Designing a minibinder against N-alpha-acetyltransferase 20

N-alpha-acetyltransferase 20 is the catalytic subunit of NatB, an enzyme that acetylates the N termini of proteins.

Target sequence: MTTIRPFDVFDLFRFNNTNLDPLTETYGFTFYLQYLINHGEYFQVCEHPNGEIMGYVMGKAEGENEYWHGHVTAVTVAPTYRRLHLAARMMHALEEISELKKCYFVDLFVRVSNAVAINMYKSLGYVVYRRIIDYYSGENDEDAYDMRKALSRDPEKKSMISVKQPVTCDEIDLKD

The site lies mainly on two helical stretches of the target, one bearing Val9, Phe10 and Phe13, the other Phe29, Thr30, Leu33, Leu36, Ile37 and Asn38. Charged residues such as Asp8 and Arg14 border this largely hydrophobic surface. The binder is a helical protein of 71 residues.

Starting design: SAEEARRELNERAKELFRAMLEAEETGDAEEFYKYKAELMEALGKLTPEERKTLDRIMEIMEKQLEEALNN

Modelled complex:
Amino acid sequence: MTTIRPFDVFDLFRFNNTNLDPLTETYGFTFYLQYLINHGEYFQVCEHPNGEIMGYVMGKAEGENEYWHGHVTAVTVAPTYRRLHLAARMMHALEEISELKKCYFVDLFVRVSNAVAINMYKSLGYVVYRRIIDYYSGENDEDAYDMRKALSRDPEKKSMISVKQPVTCDEIDLKD
Amino acid sequence: SAEEARRELNERAKELFRAMLEAEETGDAEEFYKYKAELMEALGKLTPEERKTLDRIMEIMEKQLEEALNN
């Protein structure tokens, strides 16, 4: 039976077998450690009955006042396990944690070219809130979509009302 | 139980890592290596792969400590 449980320090030691995103989303080790220490309740792992890590989700609560929200920093599923709806289960876990923390919404950033991920988030109730110019650095910079899903504390879904004009990273309110 | 022992060890390891990161941030090498020693003792016996990964973590943190001391 597949389980979702808090990520622990021993899972960090197993990463040489299971870091499932070989692209630019592979983070330095201290990045994972800081999330484990400072945002541990958001750091969840999906574990196979045989003990293998099948995927994980990282996030945090941040923002002020009506911008108090959950943020999905990363959600990753091993290629072998992607047909098991594990990303949706981990996203729901993060959303429930955000509800317990009285957040108004959950947000995330995704490459505008990542149609598979965008469609998955839309199927989970997320909408594109705004476009962030050149959020992702690389050989050619790439825009991000800022996608949001309102939680029960925002019953009118005000947080999901889109901003039509693209913004730059300098224009983003980090308090969000 | 074994699960309780793992949970307790996990919480202690997280506390020691936090203390090491704080010492790293302030450039406090004495506190850093004190907590590193306590962490290594608390973790005890690790598999060869776990030790390899832990050694890489320590190398990264020690490099960041050296950078903080050289400011």
């Amino acid at each position: 039976m597949t389980t979702i449980r808090p990520f622990d320090v021993f899972d960090l030691f197993r990463f040489n077998n299971t870091n499932l995103d070989p692209l630019t989303e592979t983070y330095g080790f201290t990045f994972y450690l800081q999330y484990l220490i400072n945002h541990g309740e958001y750091f969840q792992v999906c574990e196979h009955p045989n003990g293998e890590i099948m995927g994980y989700v990282m996030g945090k609560a941040e923002g002020e006042n009506e911008y108090w929200h959950g943020h999905v920093t990363a959600v990753t599923v091993a290629p072998t396990y992607r047909r098991l709806h594990l990303a949706a289960r981990m996203m729901h876990a993060l959303e429930e944690i955000s509800e317990l923390k009285k957040c108004y919404f959950v947000d995330l950033f995704v490459r505008v070219s990542n149609a598979v991920a965008i469609n998955m988030y839309k199927s989970l109730g997320y909408v594109v809130y705004r476009r962030i110019i050149d959020y992702y650095s690389g050989e050619n910079d790439e825009d991000a979509y800022d996608m949001r899903k309102a939680l029960s504390r925002d019953p009118e879904k005000k947080s999901m009302i889109s901003v039509k004009q693209p913004v730059t990273c300098d224009e983003i309110d980090l308090k969000d | 139980s074994a699960e309780e022992a793992r949970r307790e060890l996990n919480e202690r390891a997280k506390e020691l890592f936090r203390a090491m990161l704080e010492a790293e941030e302030t450039g406090d090498a004495e506190e850093f290596y004190k907590y590193k020693a306590e962490l290594m003792e608390a973790l005890g016996k690790l598999t060869p792969e776990e030790r390899k990964t832990l050694d890489r973590i320590m190398e990264i943190m020690e490099k960041q400590l050296e950078e903080a001391l050289n400011n």

All structures and binding effects here are computed predictions, not experimental findings. Each mutant is made from, and compared with, the current lead, which at first is the starting design.

1. Is binding lost with Phe17Thr and Ile57Ala? Result: Yes, predicted binding declines sharply. In the lead, Phe17 of binder helix 1 rests against the target's Val9 and Leu33, while Ile57 of helix 3 meets the target's Phe13 and Phe29. The mutant cannot be placed reliably on the target. Shrinking both side chains probably removes too much hydrophobic surface, though their shares of the loss cannot be separated.

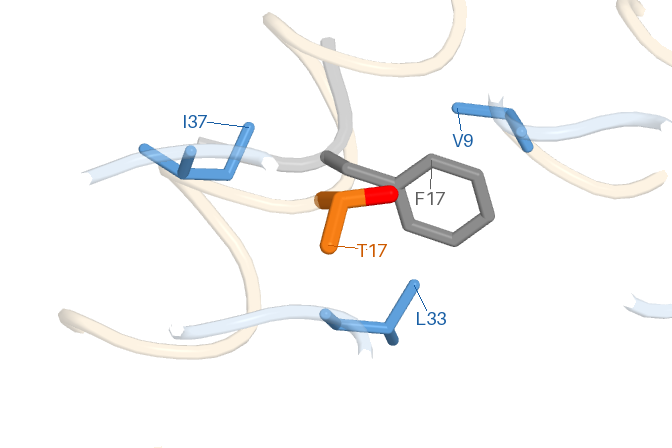
Phe17Thr near target Val9, Leu33 and Ile37, with the old side chain in gray, the new one in orange and the target's residues in blue. Each close-up shows one of several predicted models, with close polar atoms joined by dashes; the text follows the consensus of the predictions, so the two can differ.

2. Claim: the Arg18Met, Met61Ser mutant and the current lead bind about equally. True or false? Result: False; the mutant is predicted to bind worse. Arg18, in binder helix 1, lies against target Ile37 and hydrogen-bonds to its backbone and to target Asn38. Methionine keeps the nonpolar contact but cannot donate those bonds. In helix 3, Ser61 gives up the methionine's faint touch on target Leu33, and the binder shifts position. The missing hydrogen bonds are a plausible cause, but neither change is tested alone.

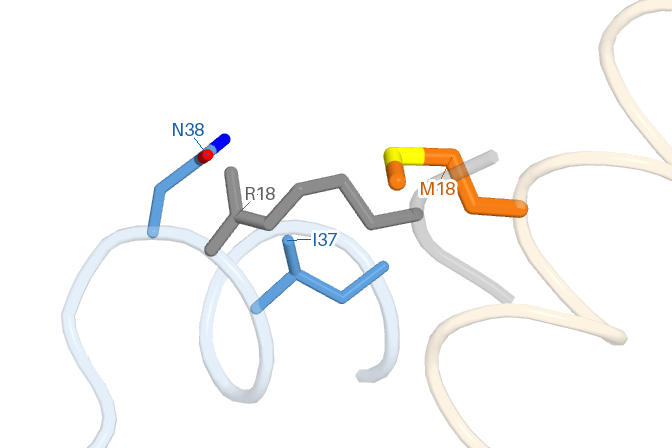
Arg18Met beside target Ile37 and Asn38.

3. Which direction does binding move with Arg6Asn and Lys14Leu? Result: Downward, in the prediction. Both positions are in binder helix 1. Arg6 forms a salt bridge with target Asp8 and leans on target Phe10, whereas the shorter, neutral asparagine holds no lasting contact. Leu14 meets target Leu36 just as the lysine does, and binder Ala13 loses touch with target Val9. The pairing leaves open which change is responsible.

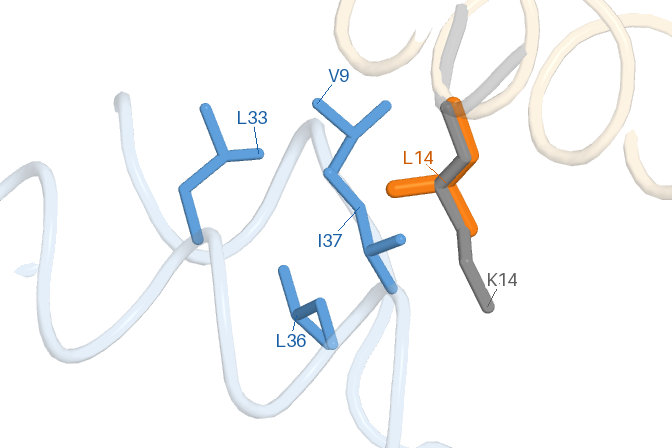
Lys14Leu near target Val9, Leu33, Leu36 and Ile37, with the old binder laid onto the new pose.

4. Is binding lost with Arg6Lys? Result: No, it is predicted to be preserved. Lysine only grazes target Asp8, giving up the salt bridge and the contact with target Phe10. It also escapes the arginine's closeness to the like charges of target Arg5 and Arg14, so loss and relief may cancel. The hydrogen bond from binder Thr53 to the backbone of target Phe13 disappears too. Neither that bond nor the salt bridge seems essential, and the lead is unchanged.

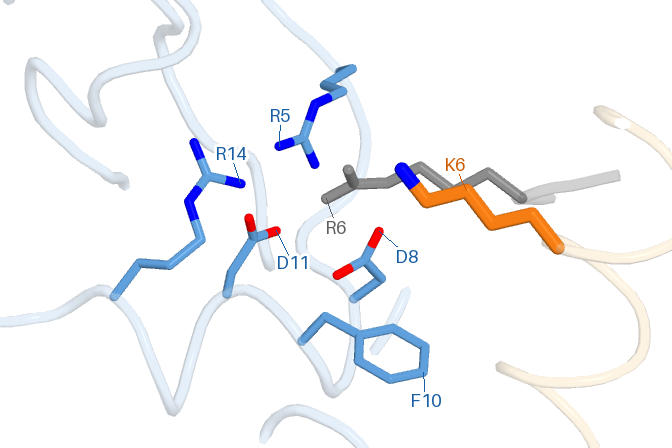
Arg6Lys among target Arg5, Asp8, Phe10, Asp11 and Arg14.

5. Claim: the Asn10Gln, Leu54Gln mutant binds about as well as the current lead. True or false? Result: False; its predicted binding is far worse. Asn10, in binder helix 1, sits against target Asp8 and hydrogen-bonds to the backbone of target Val9. Leu54, in helix 3, covers target Phe13. No dependable complex emerges for the mutant. The longer Gln10 may overshoot the backbone bond, Gln54 may be too polar for an aromatic neighbor, or both.

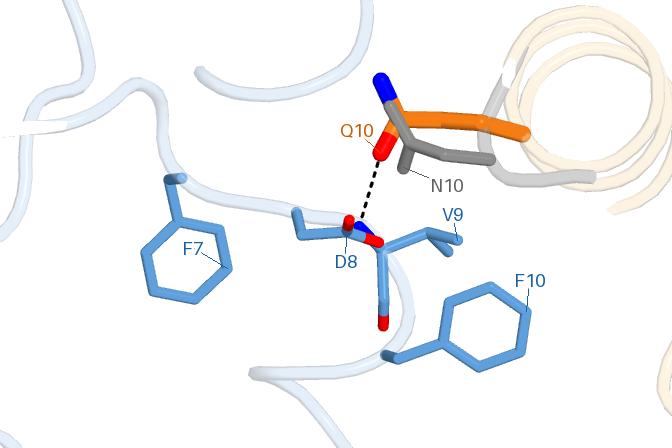
Asn10Gln beside target Phe7, Asp8, Val9 and Phe10.

6. Which way does binding move with Phe17Val and Ile60Phe? Result: Predicted binding moves downward. Binder Val17 touches target Ile37 instead of reaching Val9 and Leu33. In binder helix 3, Ile60 only brushes target Phe29 and Thr30, while Phe60 settles against target Thr26 and Phe29. The binder's Thr53 loses its hydrogen bond. Valine may be too small to replace the ring at 17, although the change at 60 could also contribute.

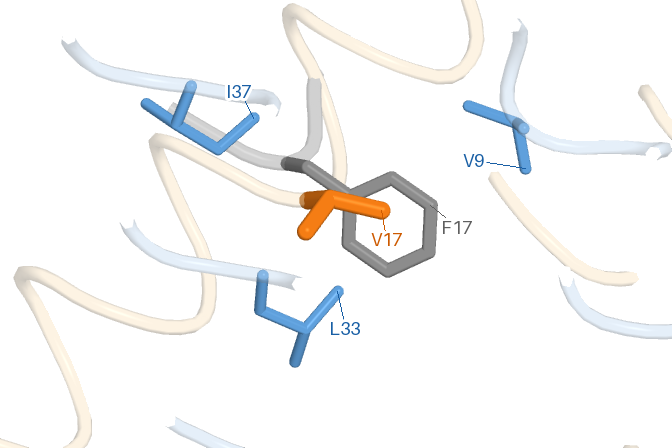
Phe17Val near target Val9, Leu33 and Ile37.

7. Is binding lost with Leu9Asn and Leu46Ile? Result: Yes, modelled binding declines. Leu9, in binder helix 1, lies against target Phe10, and Leu46, in a binder loop, skims target Phe13. Neither replacement keeps a steady contact, and the hydrogen bond from binder Thr53 is lost. A small polar amide is probably a poor partner for the Phe10 ring, but its effect is not isolated.

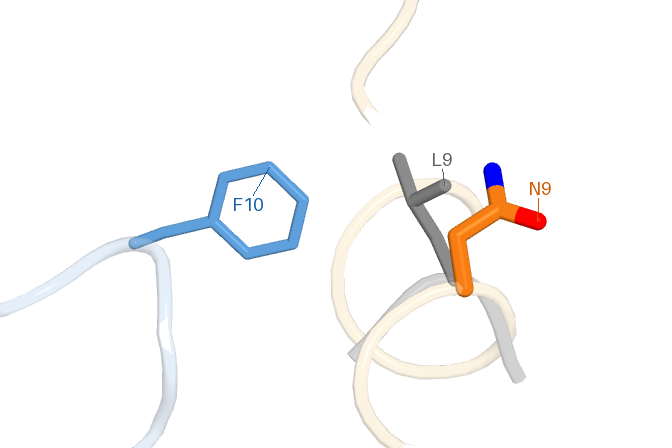
Leu9Asn beside target Phe10.

8. Claim: the Leu9Phe mutant and the current lead bind about equally. True or false? Result: False; the mutant is expected to bind worse. The new ring still meets target Phe10, but binder Phe17 loses target Val9 and binder Thr53 loses its hydrogen bond. The extra bulk may disturb how the binder sits. Together with the previous mutant, this suggests that position 9 needs the right shape as well as hydrophobicity.

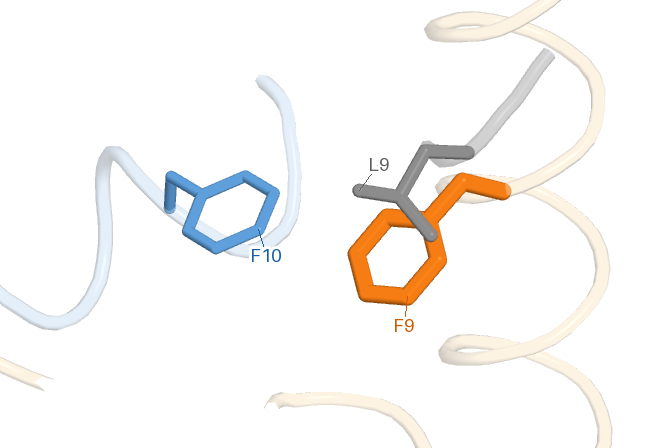
Leu9Phe beside target Phe10.

9. Which direction does binding move with Phe17His? Result: Steeply downward, by prediction. The mutant has no trustworthy placement on the target. Histidine keeps a flat ring, but a smaller and more polar one, which probably suits target Val9 and Leu33 poorly. As a lone change, it shows that position 17 matters in its own right.

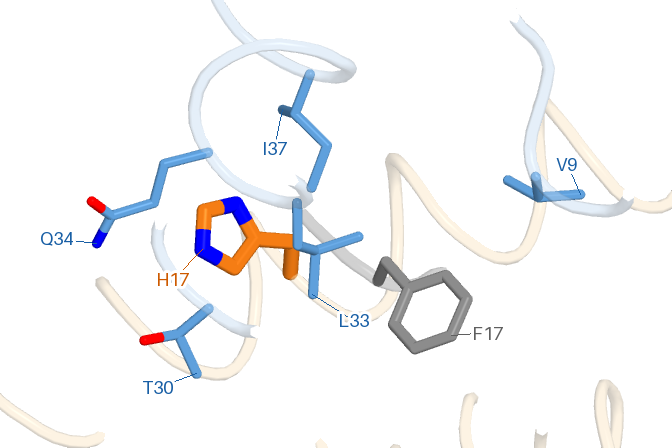
Phe17His near target Val9, Thr30, Leu33, Gln34 and Ile37, with the mutant laid onto the earlier design's pose.

10. Is binding lost with Phe17Arg? Result: Yes, predicted binding falls a long way. Again no convincing complex forms. Arginine is large enough, but would bring a charge to target Val9 and Leu33, which cannot compensate it. The threonine, valine, histidine and arginine mutants all fit the inference that binder position 17 needs a side chain both large and nonpolar.

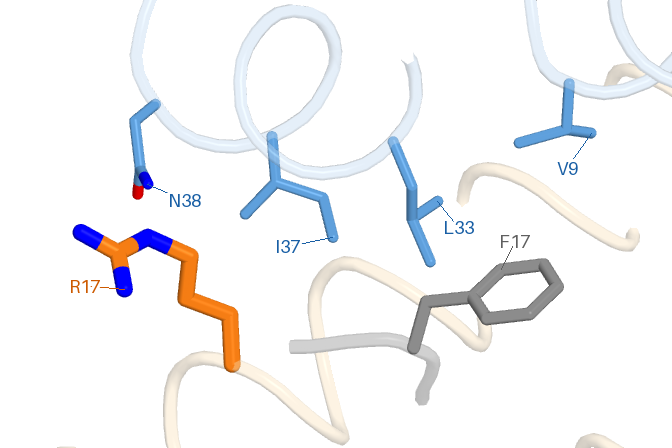
Phe17Arg near target Val9, Leu33, Ile37 and Asn38, with the mutant laid onto the earlier design's pose.

11. Claim: the Glu49Thr, Thr53Ser mutant and the current lead bind about equally. True or false? Result: True, about equally in the prediction. In binder helix 3, position 49 trades a marginal contact with target Asn16 and Asn17 for one with target Phe13. Ser53 retains the hydroxyl, the hydrogen bond to the backbone of target Phe13 and the contact with that residue. The threonine's methyl group appears dispensable. Neither change is carried forward.

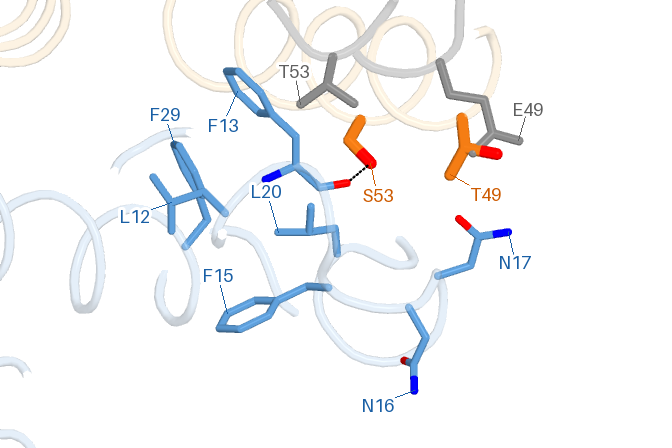
Thr53Ser and Glu49Thr near target Phe13, Asn16, Asn17 and Phe29.

12. Which way does binding move with Gln64Val? Result: Nowhere; predicted binding stays flat. Gln64, late in binder helix 3, hardly reaches target Thr30, and valine makes no lasting contact. There is probably little to lose at this edge of the interface, and the lead stands.

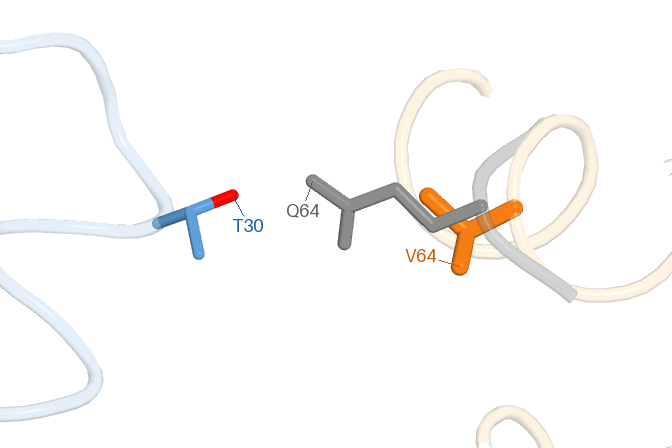
Gln64Val near target Thr30.

13. Is binding lost with Leu21Phe? Result: No, the prediction is a gain. Leu21, in binder helix 1, touches only target Leu33, whereas phenylalanine spreads across target Thr30, Leu33, Gln34 and Ile37. Binder Ile60 also comes to rest on target Thr30, though binder Phe17 slips from target Val9. The broad ring probably covers helix surface that leucine leaves exposed. This mutant becomes the current lead.

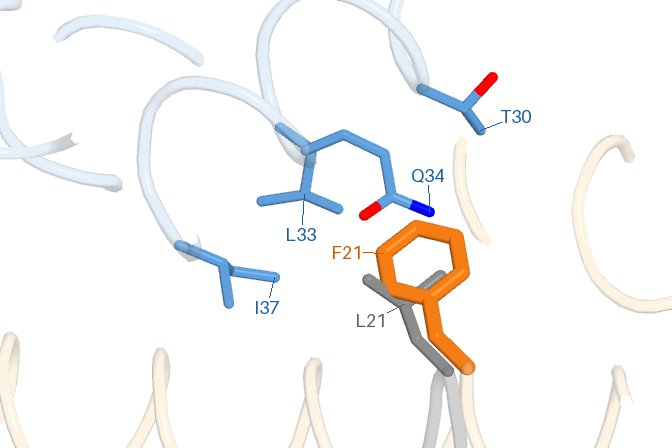
Leu21Phe against target Thr30, Leu33, Gln34 and Ile37.

14. Claim: adding Glu50Tyr and Gln64Ile to the current lead leaves binding about equal. True or false? Result: False; the mutant is predicted to bind worse. In binder helix 3, Glu50 lies against target Phe13, but Tyr50 meets Phe10 instead. Position 64 moves from the edge of target Thr30 to Thr26. The binder shifts, its Thr53 and Leu54 gaining target Phe10 and its Phe17 regaining target Val9. However, binder Leu43 in helix 2 loses both target Phe10 and Phe13, and binder Arg18 loses its bond to target Asn38. These losses seem to outweigh the gains, and both changes are dropped.

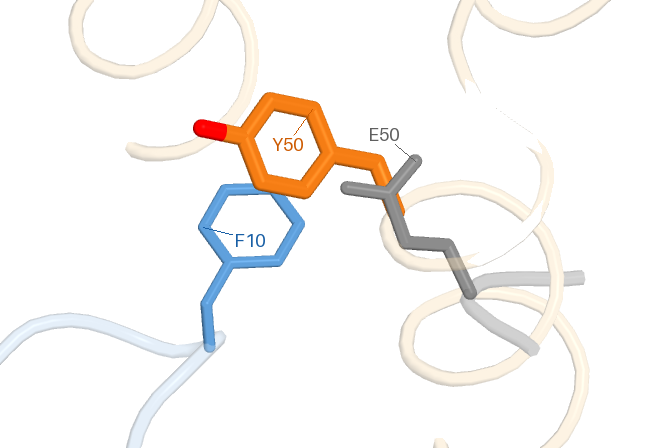
Glu50Tyr beside target Phe10, with the old binder laid onto the new pose.

15. Which direction does binding move with Lys14Leu and Ile60Glu? Result: Upward, in the prediction. Binder Leu14 keeps target Leu36 and adds Ile37, both natural partners for a nonpolar side chain, while binder Ala13 loses target Val9. Binder Glu60 keeps the isoleucine's contacts with target Phe29 and Thr30 and adds Gly28. It also hydrogen-bonds to the backbone of Phe29 and Thr30 and to the Thr30 side chain. These residues begin a target helix, where free backbone NH groups suit a carboxylate, so the glutamate probably caps it. Lys14Leu also appears in the weaker mutant 3, with a different partner and lead, so credit stays with the pair. Both changes are carried forward.

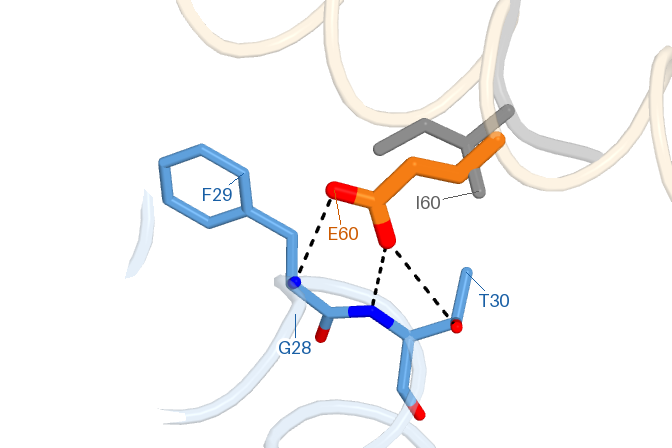
Ile60Glu beside target Gly28, Phe29 and Thr30.

Mutant 15 is the best design overall, combining Lys14Leu, Leu21Phe and Ile60Glu. It is predicted to bind far better than the starting design, with a confidently modelled interface.

Final design: SAEEARRELNERALELFRAMFEAEETGDAEEFYKYKAELMEALGKLTPEERKTLDRIMEEMEKQLEEALNN

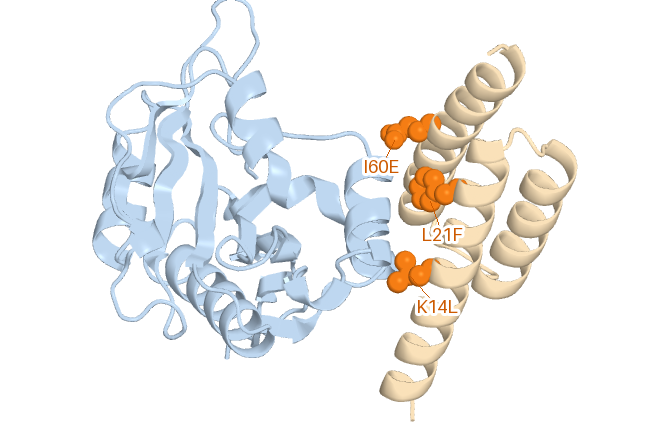
The final complex, with the target in pale blue, the binder in pale orange and the side chains that differ from the start as orange spheres.

The predictions favor a binder that covers this target's hydrophobic surface with well-fitted nonpolar side chains. The clearest preferences are for phenylalanine at binder position 17, over target Val9 and Leu33, and at 21, along the target helix from Thr30 to Ile37. Leucine is favored at binder position 9, against target Phe10. Binder Leu43, Leu54 and Ile57 gather around target Phe13 and seem worth keeping, though none is changed alone.

Around that core, the favored design uses binder Asn10 to bond to the backbone of target Val9, and binder Arg18 to bond to target Ile37 and Asn38. It pairs leucine at 14 with glutamate at 60, the latter accepting hydrogen bonds at the start of a target helix. Binder positions 6, 49, 53 and 64 tolerate some substitution. The predictions argue against small, polar or charged side chains at 17 and an aromatic ring at 9 and, less directly, against a polar residue at 9 or 54 or a bulky one at 50.